# Shaping a nanobody against a Trifolium cytochrome P450

The target was a Trifolium protein annotated as a cytochrome P450, possibly a single domain of it: MKILSWNIRGLGGLEKRKAVSRLVGDKHPFILCLQETKMQVCDASLCSAIWGCSSYDFSYLSSVGASGGLLTIWDSSEVEVWASTSREHVLWCHGRFIKSGEHFYLANVYAPCDLCAK

The starting binder was a nanobody (VHH): QVQLQESGGGLVQAGGSLRLSCAASGITISGNYLAWYRQTPGKQRERIAIIKIGGGTEYVDSVKGRFTISRDDAKNTMYLQMNSLIPEDTAVYYCNLKNTEGGERYNFWGRGTQVTVSS

Backbone model:
């Protein structure tokens, strides 16, 4: 079981999406957490491009302008997520690992630099 | 209090259609794994359709192509469109929502709505 986290710093460009796709192909994570996506919308097309042809599901938190954004993608054949909610800078998922039946809570978190710039 | 209320059940002839609704109160359905189940007397409750967090849907083989699960987050309501109904679809239909706090003890269920398909 692998849970990977990566502060991607922009997911709008093709090169970053390819890099994430290679990581998924090399490591085969159960869950991938990306921070600073800078995407207002993450849709199935984006997720398919980075996760590939395996089963997946996902949840995201929109960026505010060009700042922030969170994306959590998981292998839906290994993980069943029942709920995903967000607040300010945290994207929560609650679910179970299918083989073991163990329940989990997972937080995808980032700290915005704009607090320091104000 | 979280409450789920199914509606739209009833008697329909084989080949007909029904749309079931499940209105939620006390919890928002967005960001939650949503499902429809059905149960015939003497059998275990069967999960027949789900909406995953990212919006993808899955169905058991017996309803695939005939049933469509959907949601309207603005109305806080989940739907099951049932087409090409057959007598074997006769059952009590339940909506199901898991919340952010819960294991199986925090599964929320509706009271169910009867669907009867006559030949």
């Amino acid at each position: 079981m692998k849970i990977l986290s990566w502060n991607i710093r922009g997911l709008g460009g093709l090169e970053k999406r390819k890099a994430v796709s290679r990581l998924v192909g090399d490591k085969h994570p159960f869950i991938l957490c990306l921070q600073e996506t800078k995407m207002q919308v993450c849709d199935a097309s984006l997720c398919s491009a980075i996760w590939g042809c395996s089963s997946y599901d996902f949840s995201y938190l929109s960026s505010v302008g060009a700042s922030g954004g969170l994306l959590t993608i998981w292998d839906s054949s290994e993980v069943e997520v029942w709920a995903s909610t967000s607040r300010e800078h945290v994207l929560w998922c609650h679910g179970r690992f299918i083989k073991s039946g163990e329940h989990f809570y997972l937080a995808n978190v980032y700290a915005p630099c704009d607090l320091c710039a104000k | 209090q979280v409450q789920l209320q199914e509606s739209g059940g009833g008697l329909v002839q084989a080949g007909g259609s029904l749309r079931l609704s499940c209105a939620a109160s006390g919890i928002t359905i967005s960001g939650n794994y949503l499902a429809w189940y059905r149960q015939t007397p003497g059998k275990q409750r069967e999960r027949i359709a789900i909406i995953k967090i990212g919006g993808g849907t899955e169905y058991v083989d017996s309803v695939k192509g005939r049933f469509t699960i959907s949601r309207d987050d603005a109305k806080n309501t989940m739907y099951l469109q049932m087409n090409s109904l057959i007598p074997e679809d006769t059952a009590v239909y339940y909506c199901n929502l898991k919340n952010t706090e819960g294991g199986e003890r925090y599964n929320f269920w509706g009271r169910g709505t009867q669907v009867t398909v006559s030949s």

The site lay mainly on target strands, covering Y56 to S59, W74, E80 to S84, H94, H103 and Y105, together with the loop residue S76. It offered aromatic side chains, acidic groups and backbone available for hydrogen bonding. Residues are numbered sequentially along each chain, not by an antibody scheme, and CDR1, CDR2 and CDR3 are the nanobody's three variable loops.

All structures and rankings here came from computation, not from measurements of binding. Each trial mutated the parent sequence, meaning the best design up to that point, and was compared with it. The first parent sequence was the starting nanobody, which could not be placed on the target with confidence.

## The three binding loops

Trial 1 combined G31K and N32S in CDR1, I53T in CDR2 and T100L in CDR3, and ranked worse. The mutations added a positive charge, shortened a polar side chain and exchanged polar and hydrophobic character at two other positions. Neither sequence had a reliable placement, so contacts could not explain the decline. The starting sequence was kept.

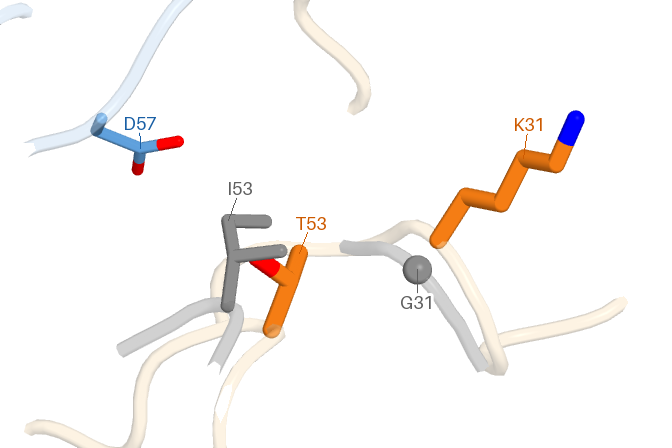
I53T and G31K are shown with target D57, the old binder laid onto the new pose; in the close-ups, old side chains are gray, new ones orange and target residues blue. Dashes in these pictures mark polar contacts in a single prediction; the text follows the consensus of the predictions, so the two can differ.

Trial 2 replaced glycines through G55S in CDR2 and G102S and G103F in CDR3, and it also ranked worse. Glycine permits backbone angles that other residues adopt poorly, so the loops may have lost useful shapes. The binding mode remained uncertain, however, and the mutations were dropped.

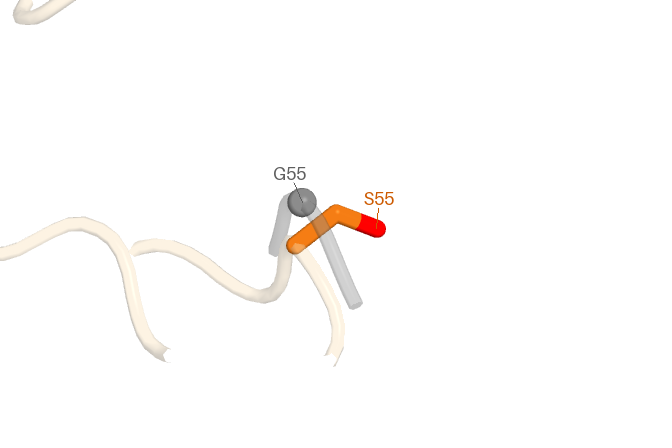
G55S is shown with the old binder laid onto the new pose and no target residue near enough to draw.

In trial 3, the single CDR2 mutation G54L ranked worse. Leucine added hydrophobic bulk where there had been no side chain, but no dependable arrangement of the two proteins emerged to show its effect. G54 stayed.

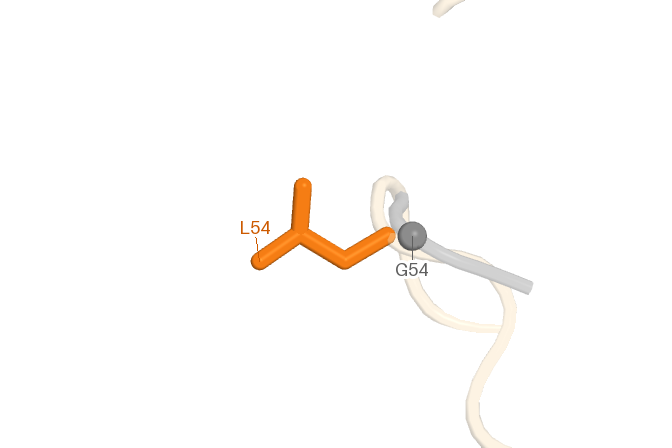
G54L is shown with the old binder laid onto the new pose, without any target residue in drawing range.

## CDR1 and CDR3

Trial 4 introduced K98P near the start of CDR3 and ranked far better. The nanobody now had a confident placement, in which its P98 rested against target W82. Proline restricts the backbone and presents a compact nonpolar ring that suits the flat face of tryptophan. Either property, or the removal of the long, charged lysine, may have helped.

This design became the parent sequence. In its model, binder Y33 formed a backbone hydrogen bond with target W82, while binder K52 and I53 engaged the target strand around D57.

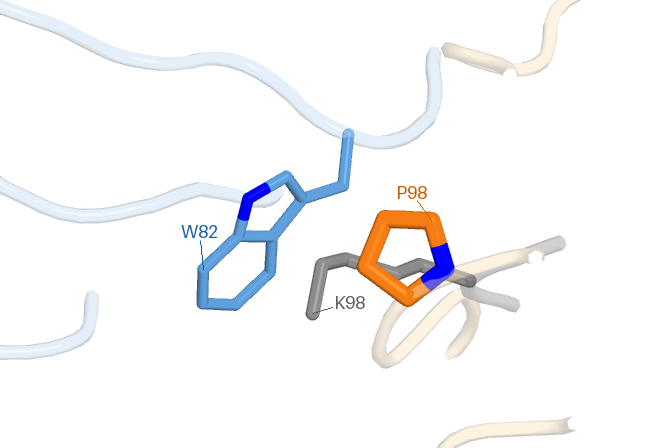
K98P is shown beside target W82.

Trial 5 brought together Y33L, I53T, E58N and P98L. It ranked far worse, and the model no longer settled on a trustworthy placement. In the parent sequence, binder Y33 had hydrogen-bonded to target E80 and leaned on both E80 and W82. Binder I53 had nestled among target S59, W74, V81 and A83, whereas binder E58 only grazed target S55 and S76. With the proline against W82 also replaced, several supports had changed at once and no single mutation could be blamed. None was retained.

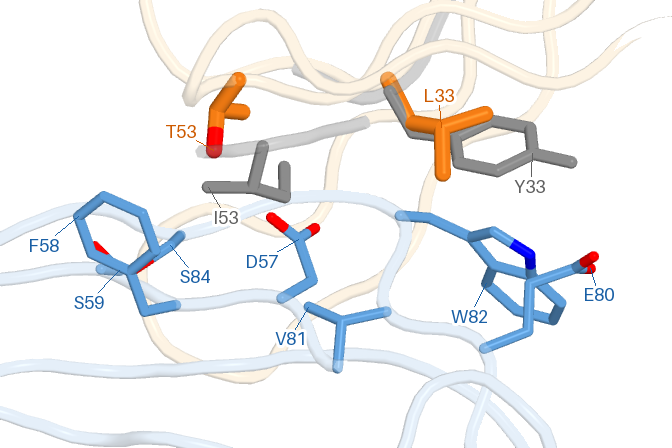
I53T and Y33L are shown near target D57, S59, E80 and W82, with the variant laid onto the earlier design's pose.

In trial 6, Y33I, K52R and G102N together ranked far worse. Binder I33 preserved the backbone bond and packing with target W82 but lost tyrosine's contacts with E80. Binder R52 still lay against target D57, yet lacked the hydrogen bond that lysine had made to the backbone of target Y56. Conserving the charge had therefore not conserved the interaction. Binder position 102 merely exchanged a glancing contact with target H94 for one with H103. The lost hydrogen bonds were plausible causes, and the parent sequence stood.

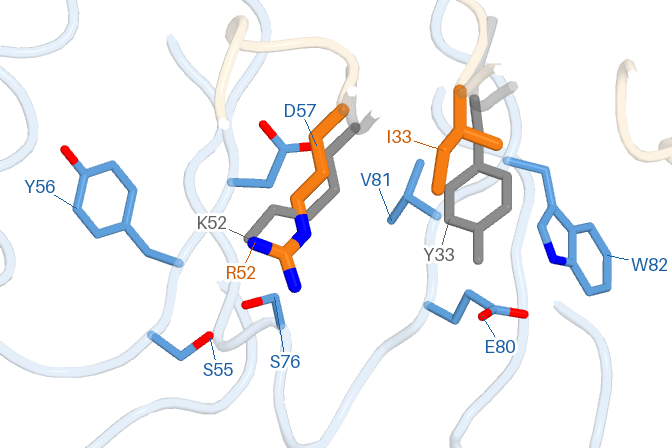
Y33I and K52R are shown with target Y56, D57, E80 and W82.

Trial 7 made Y33A alone, and the design ranked worse. Alanine maintained the backbone bond and packing with target W82, but could not reach E80. Elsewhere, binder I53 gained contact with target S84, and binder R105 settled against W82 while approaching the like charge of target R96. The missing E80 contacts or this possible repulsion may have outweighed the added packing. The parent sequence kept its tyrosine.

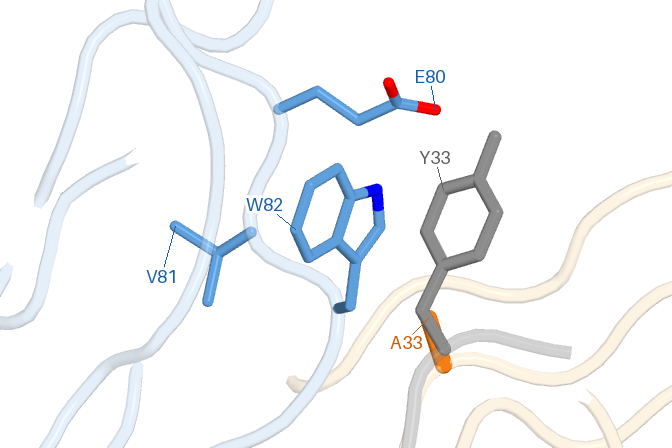
Y33A is shown with target E80, V81 and W82.

Trial 8 paired Y33A with N32L, N99G and T100P, and the combination ranked better. Binder A33 again held W82 and gave up E80. Binder N32 had only brushed target W82 and A83, but L32 packed against A83, a natural match between nonpolar side chains. In CDR3, G99 kept a faint contact with W82 and shed asparagine's equally faint ones with target H94 and H103. Binder P100 lay against target W82 and H103, where threonine had merely skimmed A83 and H94.

Binder Y106 also came to rest on target H94, while P98 lost its packing on W82. The glycine and new proline may have reshaped CDR3 to fit these aromatic rings, although no mutation could be credited individually. A substitution that was harmful alone had been accommodated among different neighbours, and all four mutations entered the parent sequence.

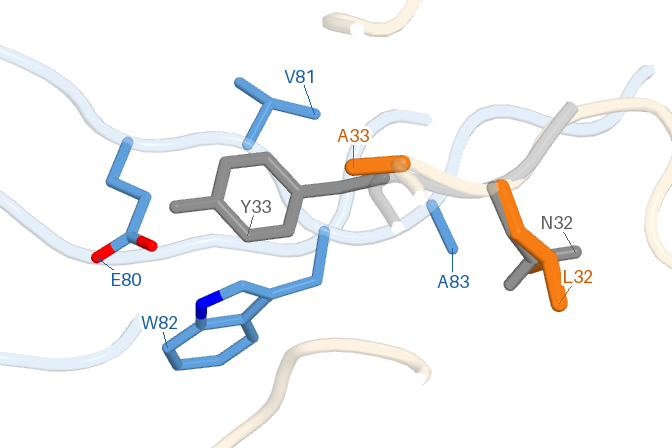
Y33A and N32L are shown along target E80, V81, W82 and A83.

## CDR2 and the flanking loops

Trial 9 isolated I53T, which ranked far worse. Threonine retained the backbone hydrogen bond to target D57 and added another hydrogen bond to that residue. Of isoleucine's packing partners, however, it kept only target A83, losing S59, W74 and V81. This largely nonpolar patch appeared to need the larger hydrocarbon side chain, and an extra polar contact did not compensate. I53 was kept.

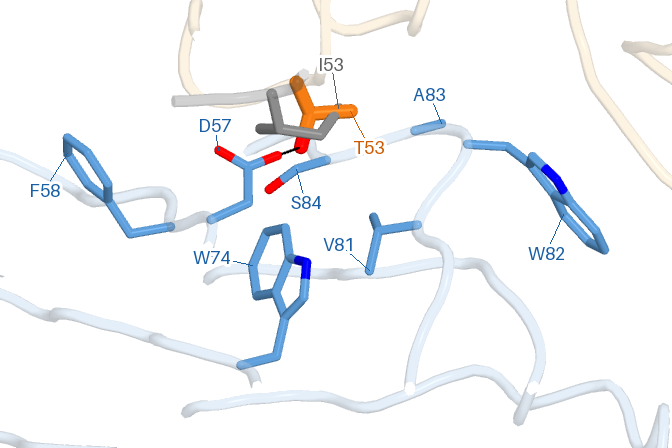
I53T is shown among target D57, W74, V81 and A83.

For trial 10, G31R, G55N and G99T gave a design that ranked far worse. Binder R31 preserved the backbone bond with target S84, and N55 remained only marginally in touch with target D57. Binder T99 lost glycine's light contact with W82. Binder I53 picked up target S84 and P98 returned to W82, but Y106 left target H94. This suggested that CDR3 had shifted, though such modest changes did not fully explain the large decline. All three glycines stayed.

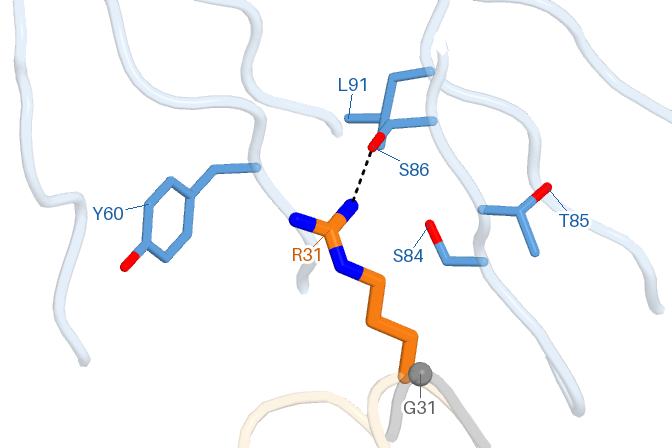
G31R is shown near target Y60, S84, T85, S86 and L91.

The mutations of trial 11, L32F, K52Q, G54H and E58D, ranked far worse as a set. Binder F32 still packed on target A83, and binder position 58 had no lasting contact with either side chain. The clearer losses lay between them. Binder Q52 stayed against target D57 without bonding to the Y56 backbone. Binder H54 kept its backbone bond to D57, but packed against target F58 in place of glycine's backbone-to-backbone bond. Neighbouring I53 lost target S59 and V81, suggesting that CDR2 sat less closely on the strand. The set was discarded.

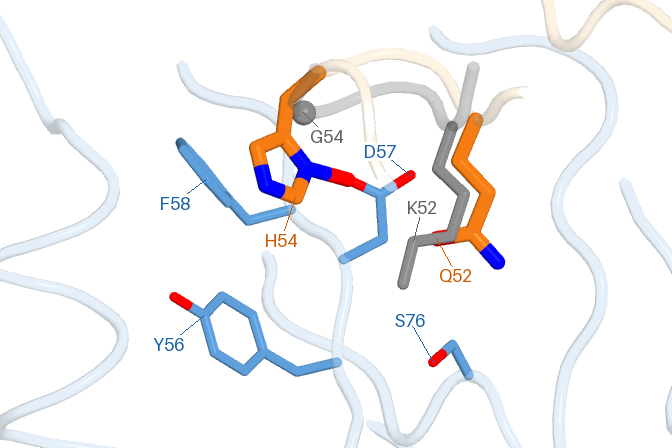
G54H and K52Q are shown with target Y56, D57, F58 and S76.

Trial 12, G56N, ranked about the same. Binder G56 had made no persistent contact, and asparagine only grazed target A44 and Y56, while binder K52 gained a hydrogen bond to target S76. This peripheral position seemed to tolerate a polar side chain without benefiting from it, and the parent sequence was unchanged.

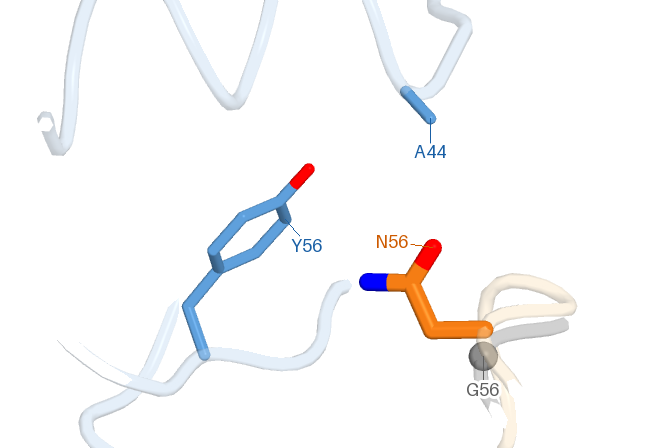
G56N is shown near target A44 and Y56.

With I53V, G54L and G99Y, trial 13 ranked far worse and lost a reliable binding mode. Valine shortened the side chain that had reached target S59, W74, V81 and A83. Leucine replaced the glycine whose backbone had bonded to target D57 and F58, and tyrosine added a large ring where glycine had just skirted W82. Underfilling one place and crowding others could explain the result, but the effects were inseparable. None was carried forward.

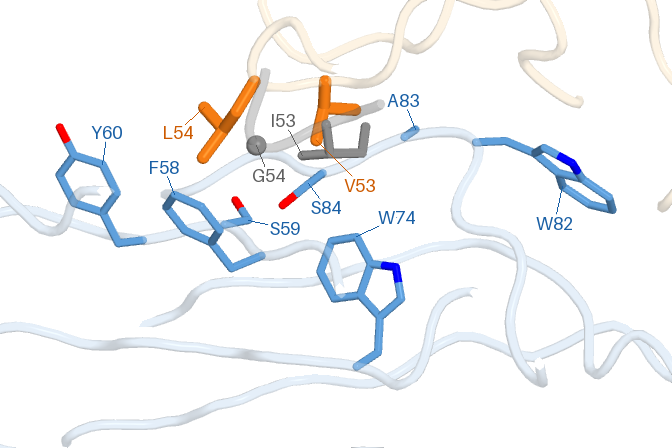
I53V and G54L are shown with target F58, S59, W74 and A83.

Trial 14 applied K52Q, G54S, G99A and P100T, and likewise ranked far worse, with no dependable placement. The first two mutations altered residues that had bonded to the target strand from Y56 to F58. The others replaced the glycine beside target W82 and the proline resting on W82 and H103. Both loops may have been disturbed, and the parent sequence was retained.

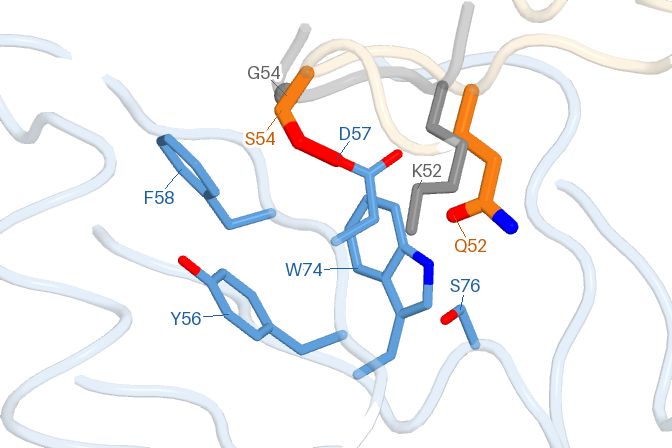
K52Q and G54S are shown with target Y56, D57, F58, W74 and S76.

In trial 15, K52W, G54S and Y106L ranked far worse. Binder W52 packed on target E80, abandoning lysine's contacts with Y56 and D57. Binder S54 hydrogen-bonded to D57 and lay against target F58, but glycine's backbone bonds were gone. Binder L106 only brushed target W82, A83 and H94, where tyrosine had packed on the latter two. Binder I53 traded target S59 for S84, and P100 gained H94. The new contacts apparently could not replace the backbone pairing and the reach of residue 106, and the mutations were dropped.

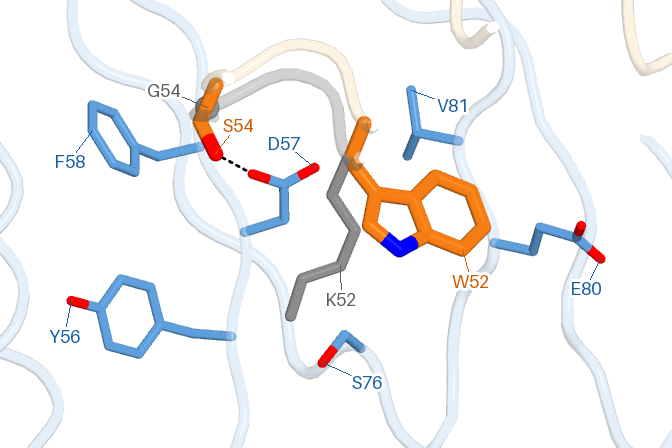
K52W and G54S are shown with target Y56, D57, F58 and E80.

## The outer positions of CDR1 and CDR3

Trial 16 combined S30R in CDR1 with R105E and Y106R in CDR3, and ranked better. Binder position 30 had no stable target contact before or after. Binder R105 had also lacked one, whereas E105 hydrogen-bonded to target Y105, pairing a carboxylate with a good hydrogen-bond donor. Binder R106 preserved tyrosine's packing on target A83 and H94 and added a hydrogen bond to H94. Arginine suited this role because it carries a polar tip on a long chain that can pack. The new bonds offered a likely explanation, though the mutations were not tested separately. All three were kept.

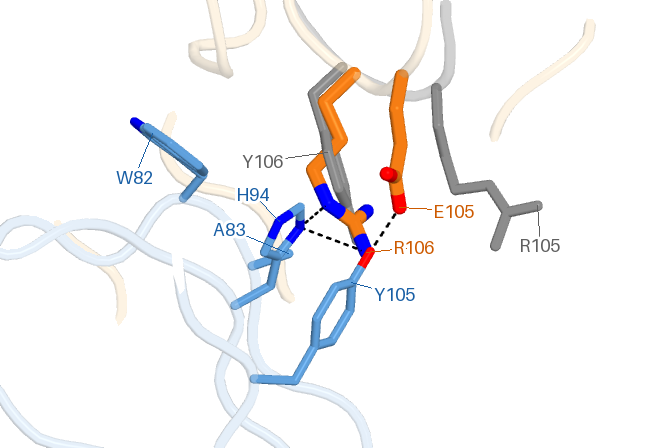
Y106R and R105E are shown with target W82, A83, H94 and Y105.

## What the target favored

The design from trial 16 was the best overall. It ranked far better than the start and had a confidently predicted interface, carrying S30R, N32L, Y33A, K98P, N99G, T100P, R105E and Y106R.

Its sequence was: QVQLQESGGGLVQAGGSLRLSCAASGITIRGLALAWYRQTPGKQRERIAIIKIGGGTEYVDSVKGRFTISRDDAKNTMYLQMNSLIPEDTAVYYCNLPGPEGGEERNFWGRGTQVTVSS

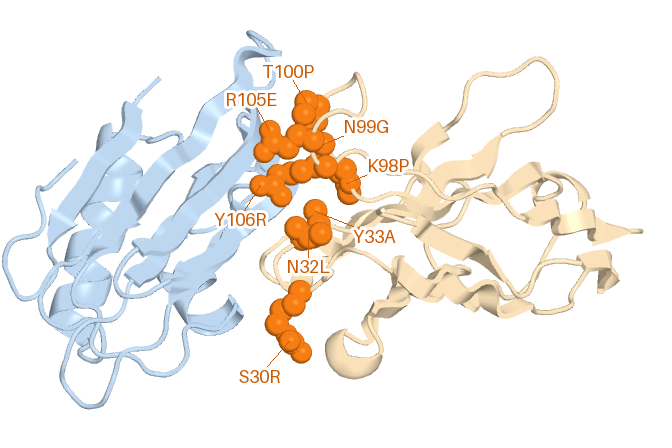
The final complex is shown with the target pale blue, the binder pale orange and the side chains that differ from the start as orange spheres.

The predictions favored a binder that paired with the target's backbone in two regions. In CDR1, G31 and A33 bonded to target S84 and W82, with L32 covering A83 between them. In CDR2, K52 bonded to the backbone of target Y56, G54 bonded to D57 and F58, and I53 filled the patch formed by target S59, W74, V81 and A83.

Around target W82 and H103, the models favored compact prolines at binder positions 98 and 100, both packed on W82 in the final design, with glycine between them. K98P was the only single mutation that improved the ranking. Polar contacts completed the interface: binder E105 met target Y105, the long R106 side chain reached A83 and H94, and framework R47 formed a salt bridge with target E80.

The clearest change to avoid was a smaller, polar residue at binder position 53, and Y33A was unfavorable without its accompanying mutations. Every variant that replaced binder K52, G54 or G99 also ranked lower, although mostly in combinations that left individual blame uncertain. Overall, the predictions favored preserving backbone pairing and nonpolar packing, and adding hydrogen bonds only where those contacts remained intact.